# Reshaping a minibinder against a lipoyl-binding domain protein

The target is a lipoyl-binding domain-containing protein from Myxococcota, and the sequence shown may be only one domain of it. Its site is built mostly from β-strands, with exposed backbone edges, a hydrophobic face and scattered charges. The 66-residue minibinder meets it with an N-terminal strand, helices and a C-terminal tail.

Target: MRRELVVTANGLDRTVVVDGPLEDGRFRVAIDGSEKLVDAKALRPGTWSLLIDGASFVVDLDPRRNGIAASVGASEVLLQVQDALHKRLASAAGTRSPARGETIRAPIAGKVVKLLVAVGDQVAPGTPVIVLEAMKMENELVAERGGTVASIGKTAGQAVDTGDTLVELT

Starting binder: SSRRVVFFDLDAVESEEDREEFLEYFLEFLREAGGASPEDAETIFLFFAAMGLFPERVRRFFRRRR

This is the structural model for those sequences.
Amino acid sequence: MRRELVVTANGLDRTVVVDGPLEDGRFRVAIDGSEKLVDAKALRPGTWSLLIDGASFVVDLDPRRNGIAASVGASEVLLQVQDALHKRLASAAGTRSPARGETIRAPIAGKVVKLLVAVGDQVAPGTPVIVLEAMKMENELVAERGGTVASIGKTAGQAVDTGDTLVELT
Amino acid sequence: SSRRVVFFDLDAVESEEDREEFLEYFLEFLREAGGASPEDAETIFLFFAAMGLFPERVRRFFRRRR
């Protein structure tokens, strides 16, 4: 199936043609006539695995009321961590101290925009708890396991570095 | 190697300048978080755009040629 569109970026129009899946299952992607073969597979709704010239990417786009929650990894292992079963493995690797708690850390340097929870709040899995400004965009960090907010290590407006503890849940 | 989920607030994308900023930040996200080269980041973005994988609010900024 052939799709064609024009995307305007930096004041220039780019013509994009995506044709596929081809007989071998890959897609032909042409940007202003310069072609590439992309091995792209939908793993589940909103999640795609792409192989481009030997480089592997797993991209998830999750539509929300007012935007997109997006993630990307360089391997399928990161995608499996998003699976309900594999989320527990990722949480264990990063946040299993104490035995029932969850620690939410800054994934990149930035600034706290606002706190969405307070100490003592009950938080369900998937609930946003803090907003960071990083890469000139706001980043919502979500509780993976949920629980009761035990501590909040930062205040609104405060700068953070990668790995800084932001919120602890019990 | 922690998992990062980045939220792009599309209600704030109203002007052509806002759209350009969204595009630049999304490409930067693919490069920084995904390790994509500039060329691969663009390829991934344009593939998703052409395949209709972005929400309607983003898709309305792309012109179809059919």
């Amino acid at each position: 199936m052939r799709r064609e569109l024009v995307v305007t970026a930096n004041g220039l129009d780019r013509t994009v043609v995506v044709d596929g899946p081809l007989e071998d299952g890959r897609f032909r992607v042409a940007i202003d006539g310069s072609e590439k073969l992309v091995d792209a597979k939908a793993l589940r709704p909103g999640t795609w695995s792409l192989l481009i010239d030997g480089a592997s990417f797993v991209v998830d786009l999750d539509p929300r009321r007012n935007g997109i929650a997006a993630s990307v990894g360089a391997s399928e292992v990161l995608l499996q961590v998003q699976d309900a079963l594999h989320k527990r493995l990722a949480s264990a690797a990063g946040t299993r101290s104490p035995a029932r708690g969850e620690t939410i850390r800054a994934p990149i340097a930035g600034k706290v925009v606002k706190l969405l929870v307070a100490v003592g709040d009950q938080v369900a899995p998937g609930t946003p708890v803090i907003v960071l400004e990083a890469m000139k965009m706001e980043n919502e960090l979500v509780a993976e396991r949920g629980g009761t907010v035990a501590s909040i290590g930062k205040t609104a407006g405060q700068a953070v570095d990668t790995g800084d503890t932001l919120v602890e849940l019990t | 190697s922690s998992r990062r989920v980045v939220f792009f607030d599309l209600d704030a994308v109203e002007s052509e300048e806002d759209r350009e900023e969204f595009l630049e930040y999304f490409l930067e996200f693919l490069r920084e978080a995904g390790g994509a080269s500039p060329e691969d980041a663009e390829t991934i973005f344009l593939f998703f755009a052409a395949m209709g994988l972005f929400p309607e609010r983003v898709r309305r900024f792309f012109r179809r040629r059919r």

All structures and effects here are computed, and none has been confirmed by experiment. Every change is to the binder, and each variant is compared with the parent sequence, the best design up to that point.

## The second helix and the C-terminal region

The M51->I variant shows poorer predicted binding. In the second helix, M51 rests against target V18 and F27, whereas isoleucine touches W48 instead. The shorter, branched side chain probably cannot follow methionine into that hydrophobic patch.

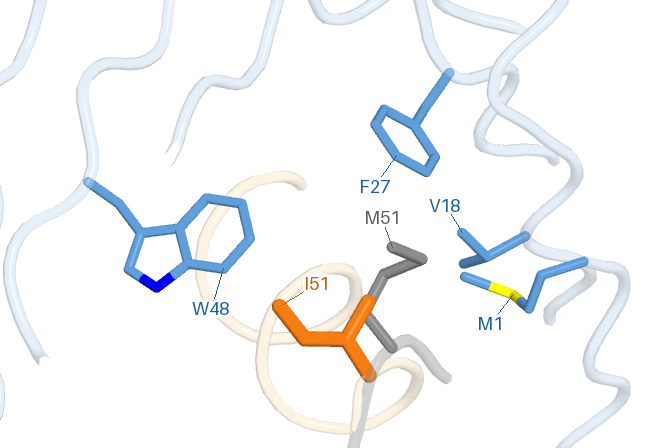
M51->I near target V18, F27 and W48, with the old side chain gray, the new one orange and target residues blue. The close-ups each come from a single predicted structure, whose polar contacts are dashed; the description keeps to bonds found in a majority of the models.

Swapping in R65->Y is predicted to leave a much weaker binder. The tail arginine lies against target E4 and V6, and with tyrosine no reliable complex emerges. Losing a flexible, positive side chain beside a glutamate may contribute.

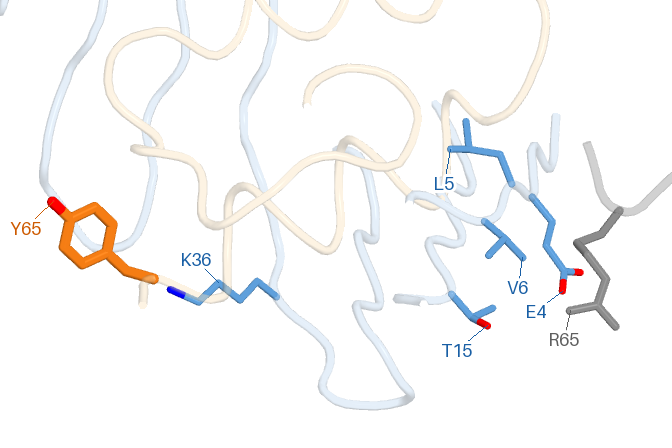
R65->Y laid onto the parent's pose, near target E4, L5 and V6.

If R57->Y is made, binding is likely to be poorer. R57, in the third helix, only grazes target R65 and N66. Tyrosine hydrogen-bonds to the target backbone at R64 and G67, but the binder shifts: its strand loses the pairing with target A70 and pairs with L78. The new contacts apparently do not repay that move.

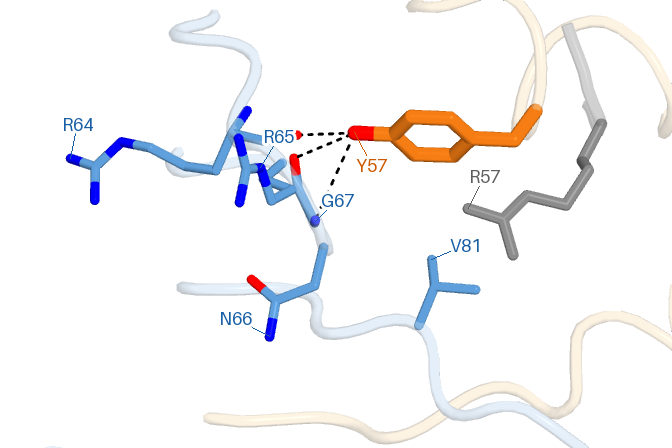
R57->Y near target R64, G67 and V81, with the parent laid onto the new pose.

## The strand, loops and helical core

Predicted affinity after L10->F/I44->R/R57->L stands far below that of the parent sequence, with no dependable pose. In the parent, loop residue L10 sits on target G67 and I68, and I44 in the second helix covers target I52 and F57. A charge on that hydrophobic surface is a plausible problem, but the effects of the changes cannot be separated.

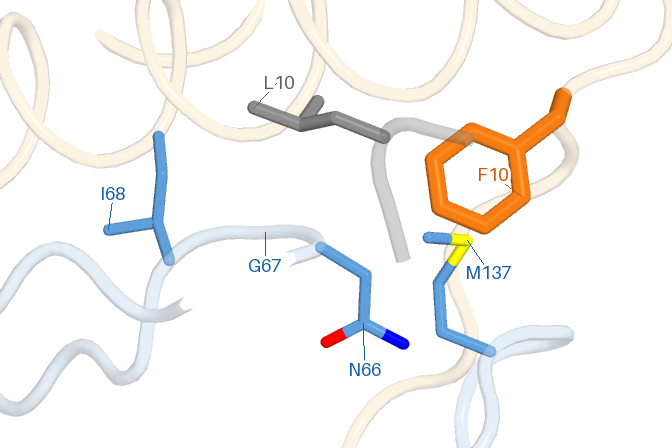
L10->F laid onto the parent's pose, near target N66, G67 and I68.

The V5->I/F26->L/R57->E variant shows much poorer predicted binding and no settled placement on the target. The parent's strand residue V5 touches target A69, and F26 in the first helix touches target L61. The changes add bulk to the strand, remove an aromatic ring and reverse a peripheral charge; which matters most is unclear.

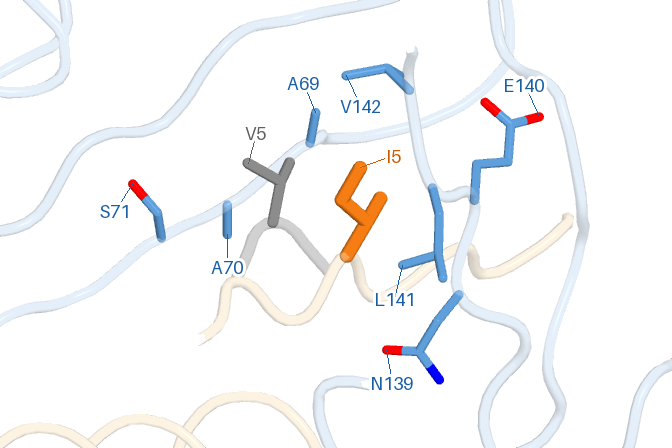
V5->I laid onto the parent's pose, near target A69, S71 and V142.

Swapping in D11->S/F48->L/L53->E is expected to give a stronger binder. Serine keeps the loop's backbone hydrogen bond to target N66. In the second helix, L48 retains target W48 and V59 but gives up phenylalanine's contacts with L50 and L61. Just past that helix, E53 still lies against target W48 and adds a hydrogen bond that leucine's side chain cannot make. That bond may help, though no change is tested alone. All three enter the parent sequence.

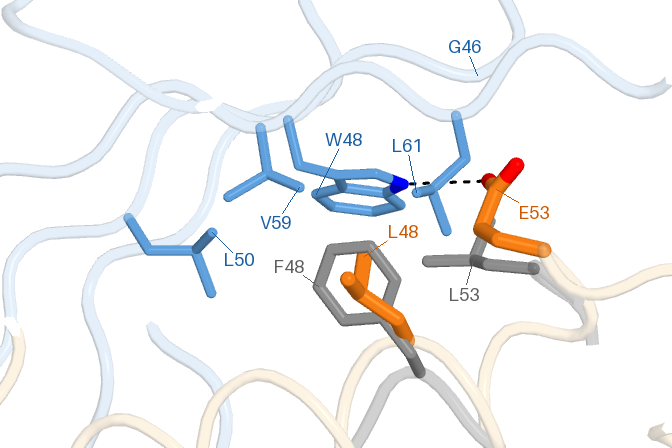
F48->L and L53->E near target W48, L50, V59 and L61.

## The strand pairing

If F8->Y is made, binding is likely to be poorer. The strand's F8 pairs with the backbone of target I68 and nestles against I68 and A70. With tyrosine, the strand moves to pair with target L78 and Q80. The added hydroxyl may be hard to accommodate in the original nonpolar setting.

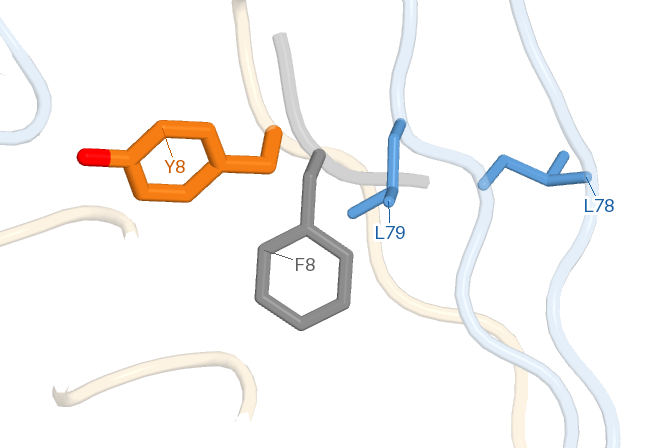
F8->Y near target L78 and L79, with the parent laid onto the new pose.

Modelled affinity after V6->L/F7->E/F8->Y falls below that of the parent sequence. Binder V6 loses its pairing with target A70, and leucine pairs with E76 and L78. Glutamate at position 7 touches target L78, leaving the R64 to A69 stretch that phenylalanine covers. F8->Y alone causes a similar move, so the other changes need not be responsible.

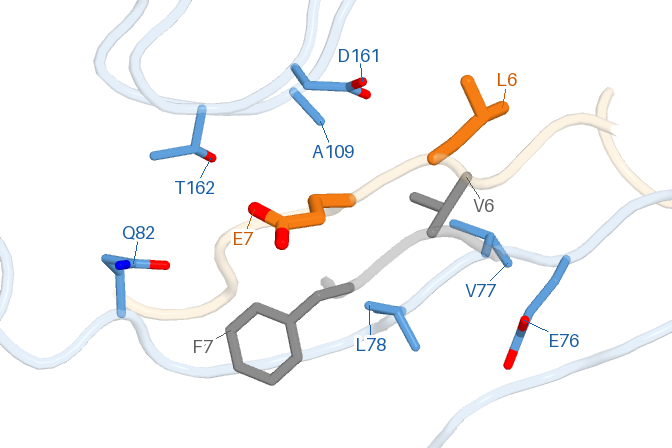
V6->L and F7->E near target E76, V77 and L78.

The V5->R variant shows better predicted binding. In the current parent, valine only brushes the target around A69 and E140. Arginine forms salt bridges with target D60 and D62, lies against A69 and V142, and makes a backbone hydrogen bond with E140. Reaching the acidic pair probably outweighs the nearby positive charge of target R64. R5 joins the parent sequence.

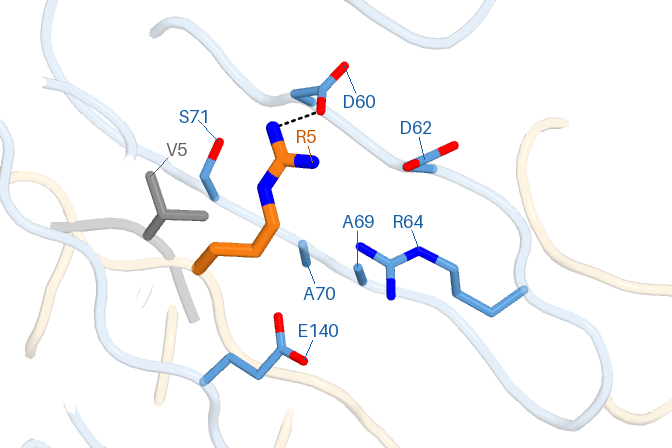
V5->R near target D60, D62, R64, A69 and E140.

## The hydrophobic face

Swapping in F47->W is predicted to leave a weaker binder. From the second helix, F47 fits among target V18, F27, A40, W48 and L50. Tryptophan adds V29 and V38 but loses V18, while binder F45 and L46 both lose target V7. The larger ring seems to disturb the packing of its neighbors.

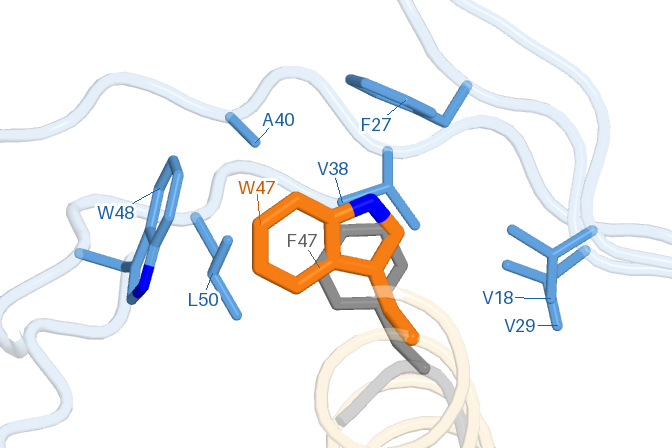
F47->W among target V18, F27, V29, V38, W48 and L50.

If L46->D is made, binding is likely to be far poorer. L46, on the same helix, contacts target V7, V16 and I31, and the aspartate variant finds no convincing pose. Burying a carboxylate among those nonpolar side chains would strip away its water without supplying a partner.

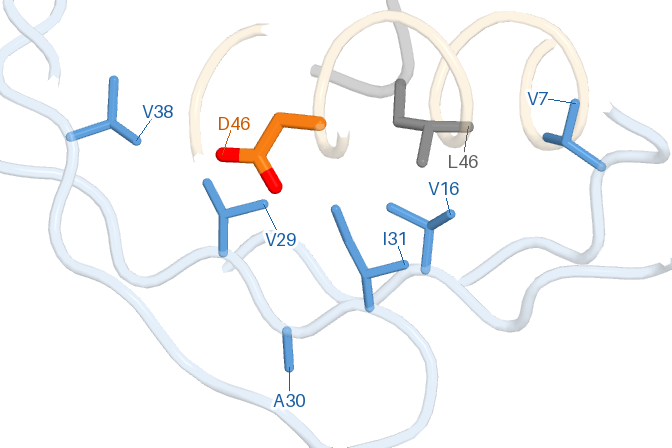
L46->D laid onto the parent's pose, near target V7, V16 and I31.

## The strand and the flanking helices

Computed affinity after R3->H/R5->L/F7->N stands far below that of the parent sequence. Near the N-terminus, histidine loses R3's contact with target E144. Leucine cannot keep R5's salt bridges to target D60 and D62, and asparagine has no lasting contact where F7 covers target R64 and N66 to I68. The strand slips toward target Q80, probably because several anchors go together.

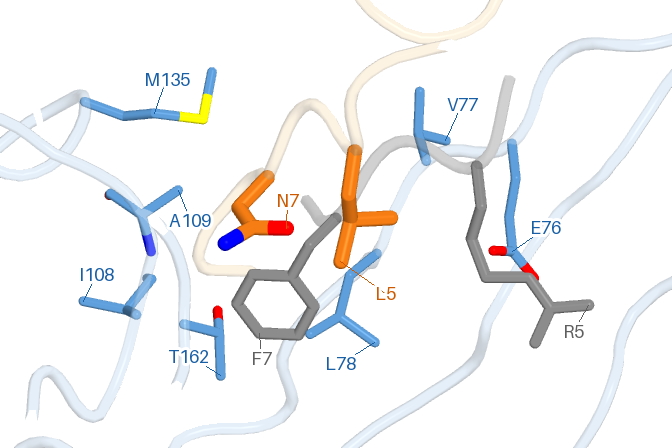
R5->L and F7->N near target E76, V77 and L78, with the parent laid onto the new pose.

The E24->R/L46->D/R59->L variant shows much poorer predicted binding. Positions 24 and 59, in the first and third helices, make no consistent target contact before or after. D46 merely grazes target I31, the pose shifts, and binder R63 loses its backbone pairing with target V6. L46->D is very costly alone and could account for this result.

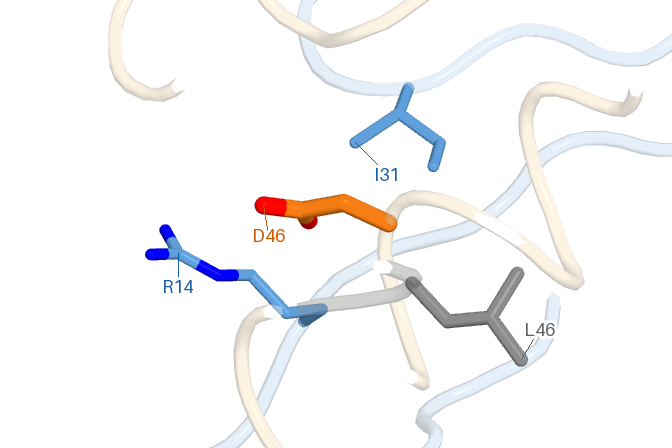
L46->D near target R14 and I31, with the parent laid onto the new pose.

Swapping in F8->Y/E24->R/A33->G is expected to leave a far weaker binder. The pose shifts, and tyrosine holds none of F8's contacts with target I68, A70 and M137. Position 24 stays off the interface, and position 33 only skims the target around V72. Glycine may loosen the first helix, adding to the penalty already seen with tyrosine, but this is not isolated.

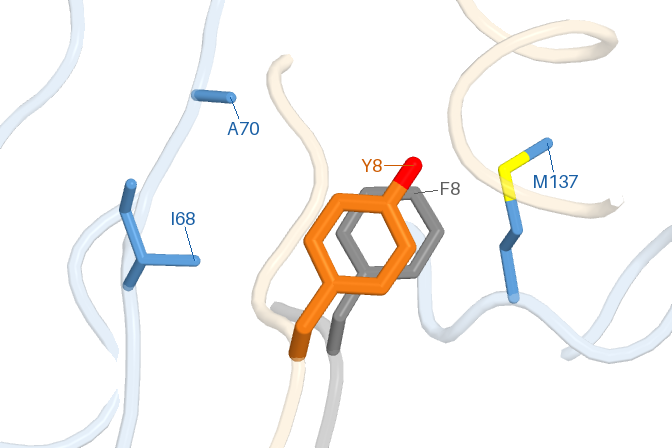
F8->Y near target I68, A70 and M137.

If R4->E is made, binding is likely to be poorer. The strand's R4 leans on target P107, which glutamate hardly reaches, and binder R5 loses target A69. With no salt bridge at position 4 to lose, arginine's length may matter as much as its charge.

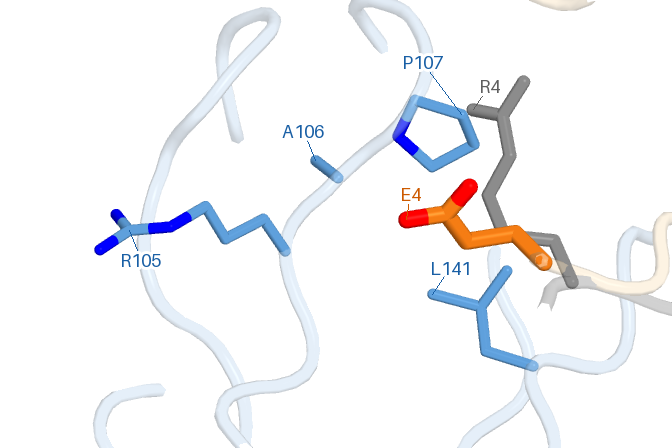
R4->E near target R105, P107 and L141.

Predicted affinity after D9->L drops far below that of the parent sequence, and no credible complex forms. D9, at the end of the strand, has only glancing contact with target N66 and M137, so the contacts do not explain the loss. Aspartate may help shape the loop that follows.

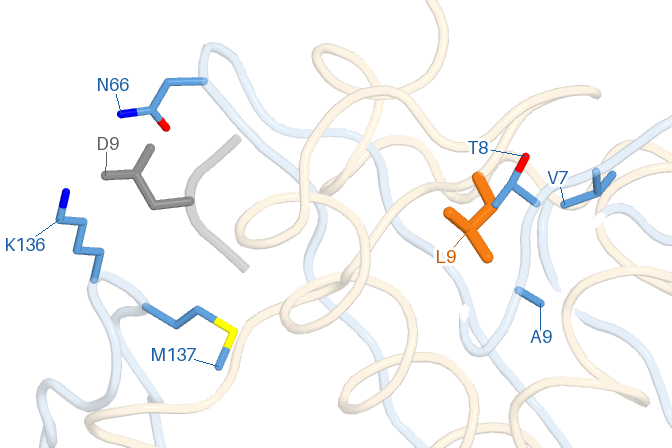
D9->L laid onto the parent's pose, near target N66, K136 and M137.

## What the target asks of a binder

The best design carries V5->R/D11->S/F48->L/L53->E. Its interface is modelled with confidence, and it is predicted to bind far better than the starting binder.

Final binder: SSRRRVFFDLSAVESEEDREEFLEYFLEFLREAGGASPEDAETIFLFLAAMGEFPERVRRFFRRRR

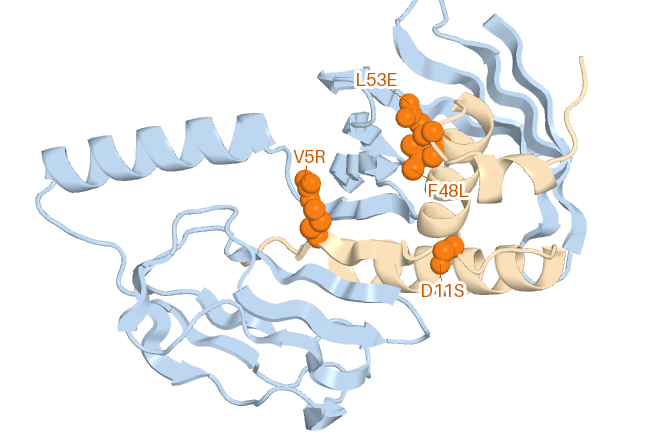
The final complex, with the target pale blue, the binder pale orange and side chains that differ from the start as orange spheres.

The predictions favor a binder strand whose V6, F8 and adjoining L10 pair with the target backbone at A70, I68 and N66. Along it, they favor phenylalanine at position 8, arginine at 4 against target P107, and arginine at 5 reaching target D60 and D62. Binder F7 also lies across this stretch, although it is never changed alone.

On the hydrophobic face, they favor nonpolar side chains of fitting size: leucine at binder position 46 for target V7, V16 and I31, phenylalanine at 47, and flexible methionine at 51 near target F27 and W48. Binder S11, L48 and E53 are supported as a set, with E53 offering target W48 a hydrogen bond. The tail pairs with target E4 and V6, and is best left with R65.

The predictions argue against a buried charge at binder position 46, a hydroxyl at 8, a larger ring at 47 and changes that draw the strand toward target L78 and Q80. Even lightly engaged residues such as binder D9 and R57 call for caution, since replacing them can unsettle the whole modelled pose.